A proline in a surface loop, with lysines all around it, marks this site on the UPF0235 protein Asuc_1977 from Actinobacillus succinogenes. A 66-residue minibinder meets it with a β-sheet and an acidic loop. All structures and binding effects here are computed predictions, not laboratory measurements.

Target: MTAVEQTADGIRLRIMLQPKASKDAIIGLHDEELKISITAPPVDGAANAHLIKYLSKAFKVPKSAVQLEKGELNRHKQVFIPAPKIIPEAVRQLLDNP

Starting binder: MTIVIPLNKRIKVYIIFPPSGNFIVSTYYEDIDEEDMGEEEREERRRILRKYYYIAKYIQYLLSLQ

This is the structural model for those sequences.
Amino acid sequence: MTAVEQTADGIRLRIMLQPKASKDAIIGLHDEELKISITAPPVDGAANAHLIKYLSKAFKVPKSAVQLEKGELNRHKQVFIPAPKIIPEAVRQLLDNP
Amino acid sequence: MTIVIPLNKRIKVYIIFPPSGNFIVSTYYEDIDEEDMGEEEREERRRILRKYYYIAKYIQYLLSLQ
Repeated sequence: MTAVEQTADGIRLRIMLQPKASKDAIIGLHDEELKISITAPPVDGAANAHLIKYLSKAFKVPKSAVQLEKGELNRHKQVFIPAPKIIPEAVRQLLDNP
Repeated sequence: MTIVIPLNKRIKVYIIFPPSGNFIVSTYYEDIDEEDMGEEEREERRRILRKYYYIAKYIQYLLSLQ
């Protein structure tokens, strides 16, 4: 329903993943999902691992803290990030201006 | 529930109790990515994880008494 949701325990993201891109980036809102590009190829395990690593760095949480809740095998993913130290500006803007 | 323990300015410990499943103990290093760690950093990380695994296990036990 919403691309980003702040909860008491962290932030939940509904992601449309675009692999094989020129750079890793949070692009913005796309069809009620957060569009994120990654440079990794569209191979299931590699794409997921790269996304987790990117989000870990972007939100400054350990990789093992990033939880892939839905979308193991498709580009539409739901991810939960507990206790993020940093909220990337693109995400903060969506939280402030839903 | 997530407990974040700052050990120092470089290192934080995360103890994560998800709604379903076992707890997770993890470290966050401000100054170095996990894949770039040398053997000394990996050994340090293993010692920290071992210590906080037992702390997390005790917390899990205490939570089960409620």

Initially, the binder's Y14, S26 and Y28 surround that proline, target P62, while E30, D33, E34 and E35 pair with target lysines. Each trial mutates the template, meaning the best design so far. Residues belong to the binder unless marked as the target's.

## Trial 1: Y14F and S26D

Applied to this binder, Y14F with S26D is predicted to be highly beneficial. On strand 2, the ring loses its hydroxyl and now touches target V61 as well as P62. On strand 3, aspartate keeps serine's contact with target P62 and hydrogen bond to target S64, adding a charge that plausibly suits this lysine-rich surface. Neither mutation can take sole credit, and both carry forward.

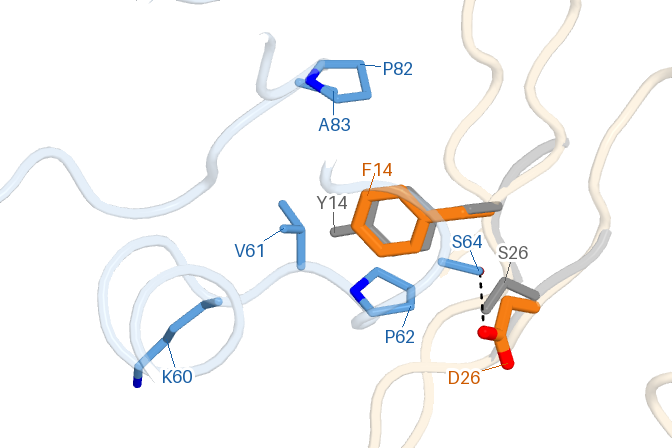
Y14F and S26D near target V61, P62 and S64, with old side chains gray, new ones orange and target residues blue. Throughout, dashed lines are the polar contacts of just the one model drawn; the description keeps to bonds found in a majority of the models.

## Trial 2: K9E, K12T, P18Y and T27Q

There is reason to expect that K9E, K12T, P18Y and T27Q together strengthen binding. On strand 2, K12 holds a positive charge near target K85, and threonine replaces that likely repulsion with a hydrogen bond. This is an appealing explanation, though untested alone. E9 makes no lasting contact, and Y18 and Q27 only graze the target. All four join the template.

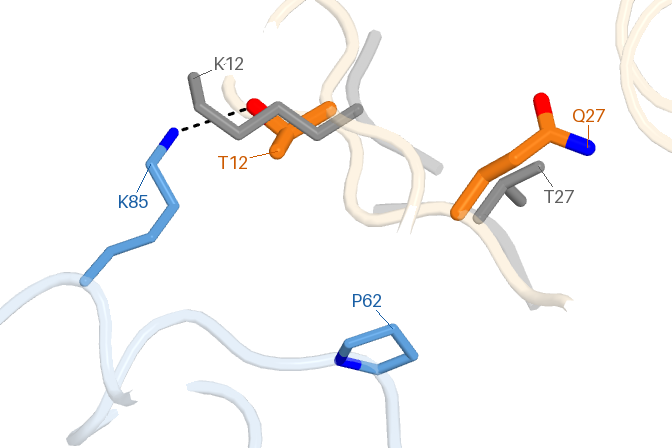
K12T and T27Q with target P62 and K85.

## Trial 3: F14Q

Against the target, F14Q makes for a much worse predicted binder. The template's phenylalanine spans target V61, P62, A83 and K85, whereas glutamine retains only the proline. T12's hydrogen bond also goes. A flexible, polar side chain apparently cannot replace the broad ring, so F14 stays.

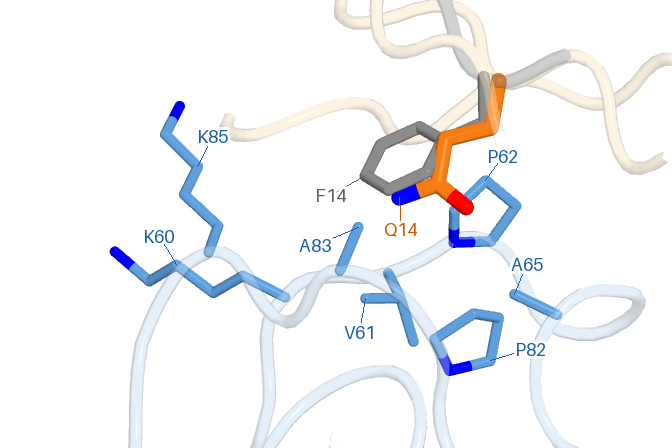
F14Q among target V61, P62, A83 and K85.

## Trial 4: Y18W and D33Q

With Y18W and D33Q, modelled binding weakens sharply. The larger ring on strand 2 settles against target Q67, but loop residue 33 trades its salt bridge with target K57 for simple contact, and Y28 slips off target P62. Those losses may outweigh the added packing. Neither mutation is kept.

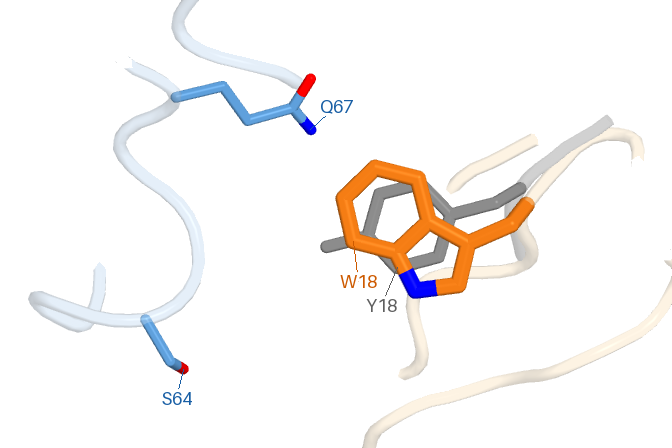
Y18W beside target S64 and Q67.

## Trial 5: V4I and Y28Q

With V4I and Y28Q, the binder is expected to rank far below the template. V4, on strand 1, only brushes target A83, while Y28, on strand 3, lies across target K60, V61 and P62. Losing that ring is the likelier cause, but the variant cannot be placed reliably, so its contacts are unknown. The template stands.

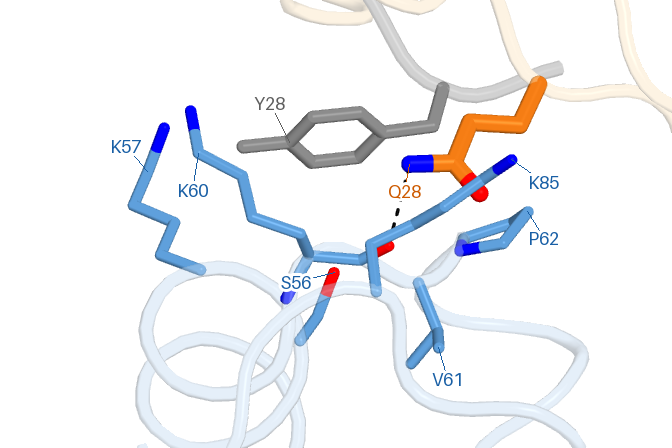
Y28Q with target K60, V61 and P62.

## Trial 6: I24L

For the I24L variant, predicted affinity rises slightly. Both isomers rest against target S64 from strand 3, so the contacts do not explain the small gain. L24 enters the template.

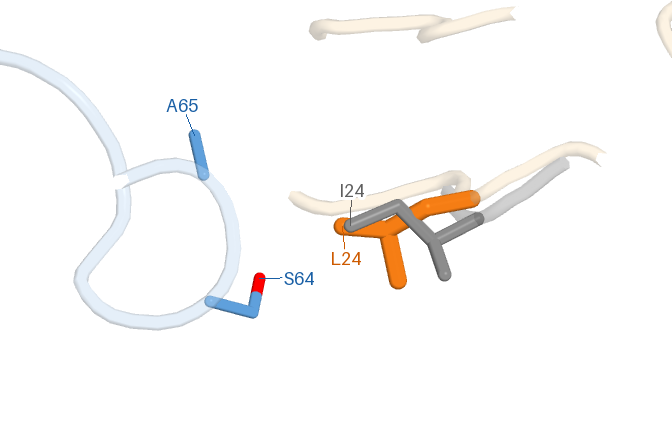
I24L beside target S64 and A65.

## Trial 7: Y28D

Y28D is predicted to be severely detrimental to binding. Again the ring covering target K60, V61 and P62 is gone, and no trustworthy binding geometry emerges. This time the mutation stands alone, suggesting that a negative charge cannot substitute for tyrosine's surface, even near lysines. Y28 stays.

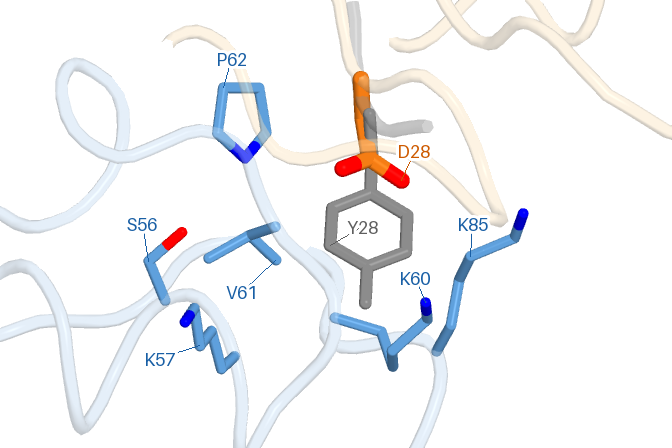
Y28D with target K57, K60, V61 and P62.

## Trial 8: F14L

Expect F14L to make binding much weaker. Like glutamine, leucine reaches target P62 but gives up target V61, A83 and K85, and neighbouring T12 loses its hold on that lysine. Hydrophobicity alone seems insufficient without the ring's reach and flat shape. The template keeps F14.

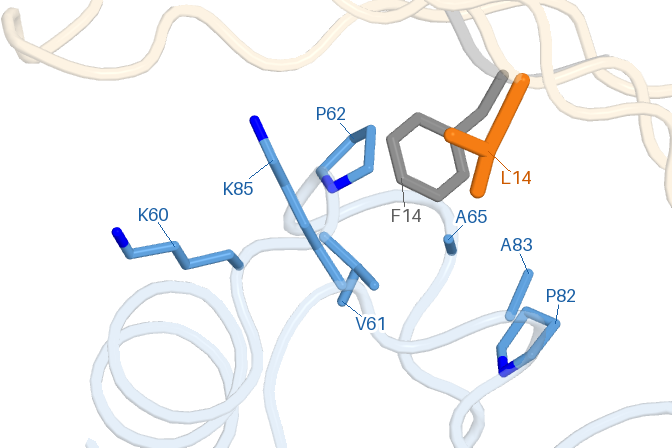
F14L among target V61, P62, A83 and K85.

## Trial 9: D26A

D26A makes for a worse binder in the prediction. Alanine still touches target P62 but cannot hydrogen-bond to target S64. Losing that bond, the charge or both probably accounts for the drop, and D26 remains.

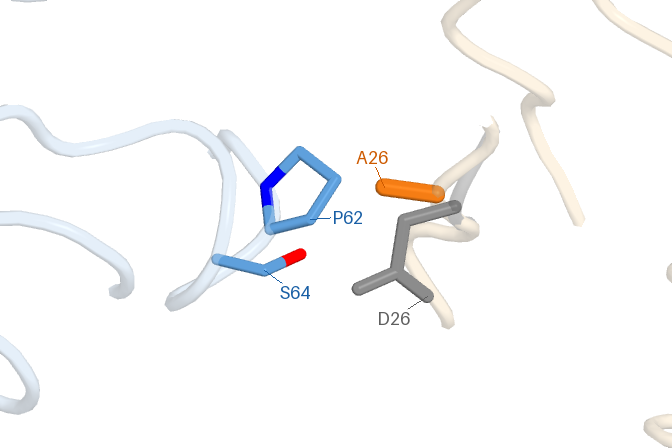
D26A beside target P62 and S64.

## Trial 10: D33Q

With D33Q alone, computed binding weakens. Glutamine stays against target K57 without the salt bridge, and E34's bridge to target K63 disappears too, so the loop's charge appears useful. The drop is smaller than in trial 4, hinting that Y18W adds harm there, although the templates differ at position 24. D33 is retained.

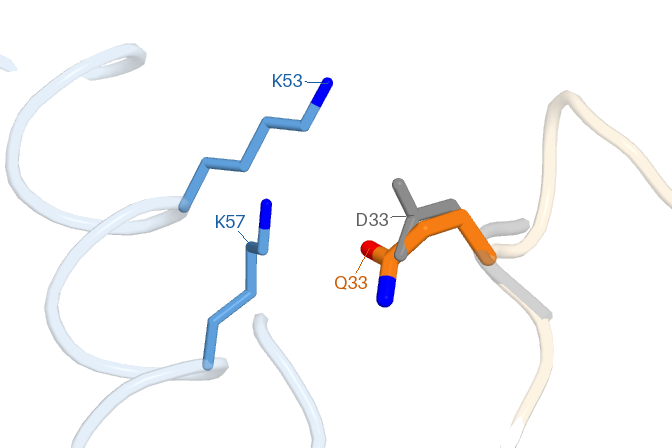
D33Q near target K53 and K57.

## Trial 11: T12A, I16V, D26A and Q60K

With T12A, I16V, D26A and Q60K, the binder is predicted to rank far below the template. The alanines remove hydrogen bonds to target K85 and S64. On strand 2, the shorter valine only skims target A65 and P82, where isoleucine sits snugly. Helix position 60 has no stable contact either way. Several losses plausibly add up, and the set is dropped.

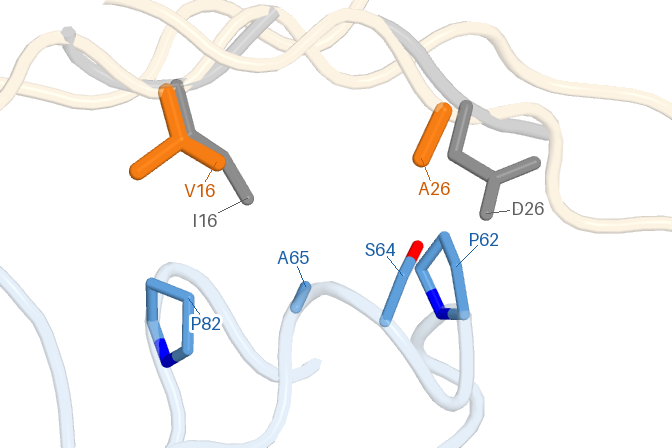
D26A and I16V with target P62, S64, A65 and P82.

## Trial 12: Q27E and D31G

For the variant with Q27E and D31G, predicted affinity stays about level. Position 27 still only grazes target P62, and loop position 31 remains unengaged. Elsewhere, salt bridges to target K85 and K63 vanish while one to target K53 forms, suggesting some flexibility in how the loop pairs up. The template is unchanged.

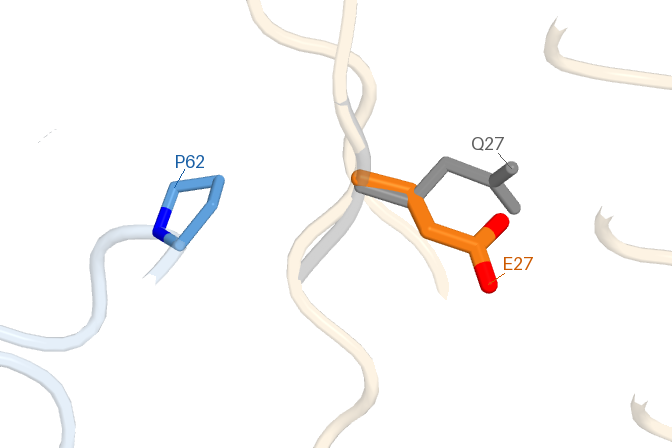
Q27E near target P62.

## Trial 13: T12D, L24S, D26M and E30Y

Applied together, T12D, L24S, D26M and E30Y are predicted to be strongly detrimental. D12 gains a salt bridge to target K85, but Y30 gives up glutamate's bridges to target K60 and K85, while still contacting both. S24 lets go of target S64, and M26 touches more surface but loses the hydrogen bond. F14's coverage also shrinks. The blame cannot be divided, and none is kept.

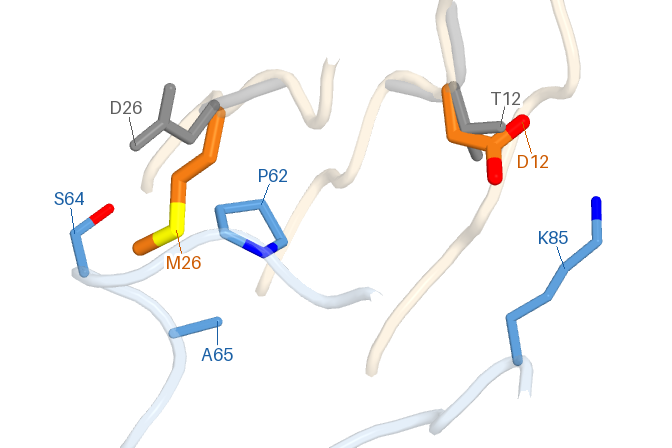
D26M and T12D with target P62, S64, A65 and K85.

## Trial 14: D26N and Q27L

There is reason to expect much weaker binding from D26N with Q27L. Asparagine preserves the contact with target P62 and hydrogen bond to target S64, and L27 remains peripheral, so local contacts explain little. The missing charge may matter, as may E34's lost bridge to target K63, but Q27L could contribute too. Both are discarded.

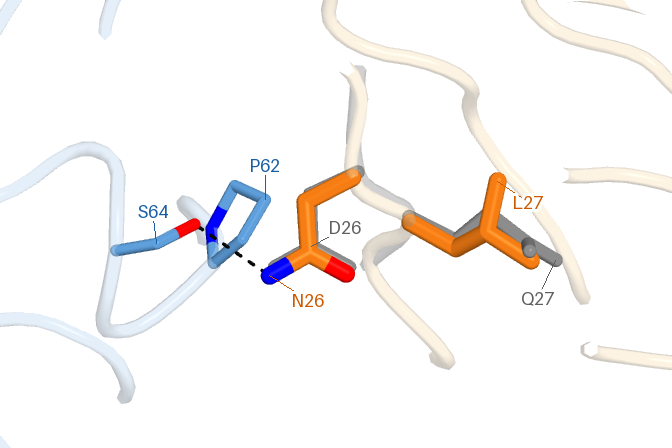
D26N and Q27L beside target P62 and S64.

## Trial 15: T12A, F14Y, Y18P and Q27T

T12A, F14Y, Y18P and Q27T make for a worse predicted binder. A12 loses the hydrogen bond to target K85, and Y14 keeps target V61 and P62 but no longer reaches target A83 or K85. Positions 18 and 27 remain marginal contacts, though proline might disturb strand 2. No single cause is isolated, and the template stands.

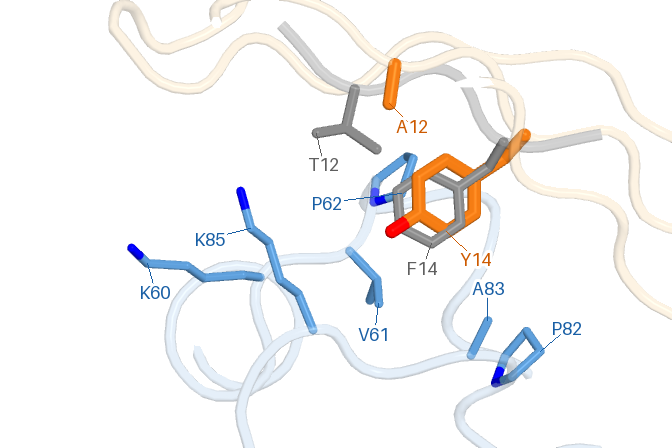
F14Y and T12A with target V61, P62, A83 and K85.

## The resulting design

The best design comes from trial 6 and is predicted to bind far better than the start. It carries K9E, K12T, Y14F, P18Y, I24L, S26D and T27Q.

Final binder: MTIVIPLNERITVFIIFYPSGNFLVDQYYEDIDEEDMGEEEREERRRILRKYYYIAKYIQYLLSLQ

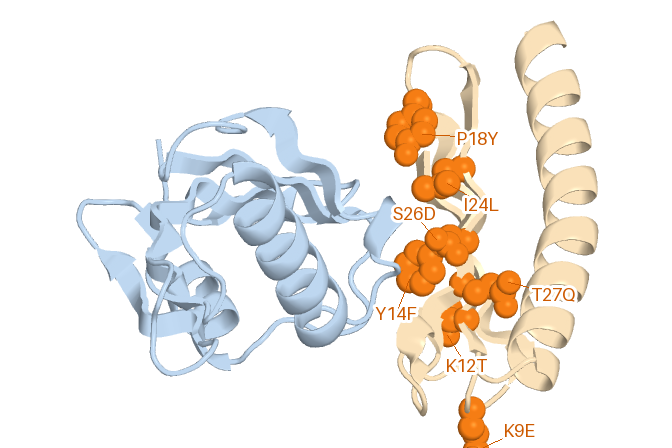
The final complex, with the target pale blue, the binder pale orange and side chains that differ from the start as orange spheres.

The predictions favor two aromatic rings over target V61 and P62: phenylalanine at binder position 14 and tyrosine at 28. Around them, they favor aspartate at 26 to hydrogen-bond with target S64, and an acidic loop facing the lysines, notably D33 against target K57. Leucine has a slight edge over isoleucine at 24. Threonine at 12 and isoleucine at 16 look useful, though that evidence comes only from combined mutations.

By the same predictions, avoid replacing either ring with a smaller side chain, neutralizing position 26 or 33, and probably placing a positive charge beside target K85.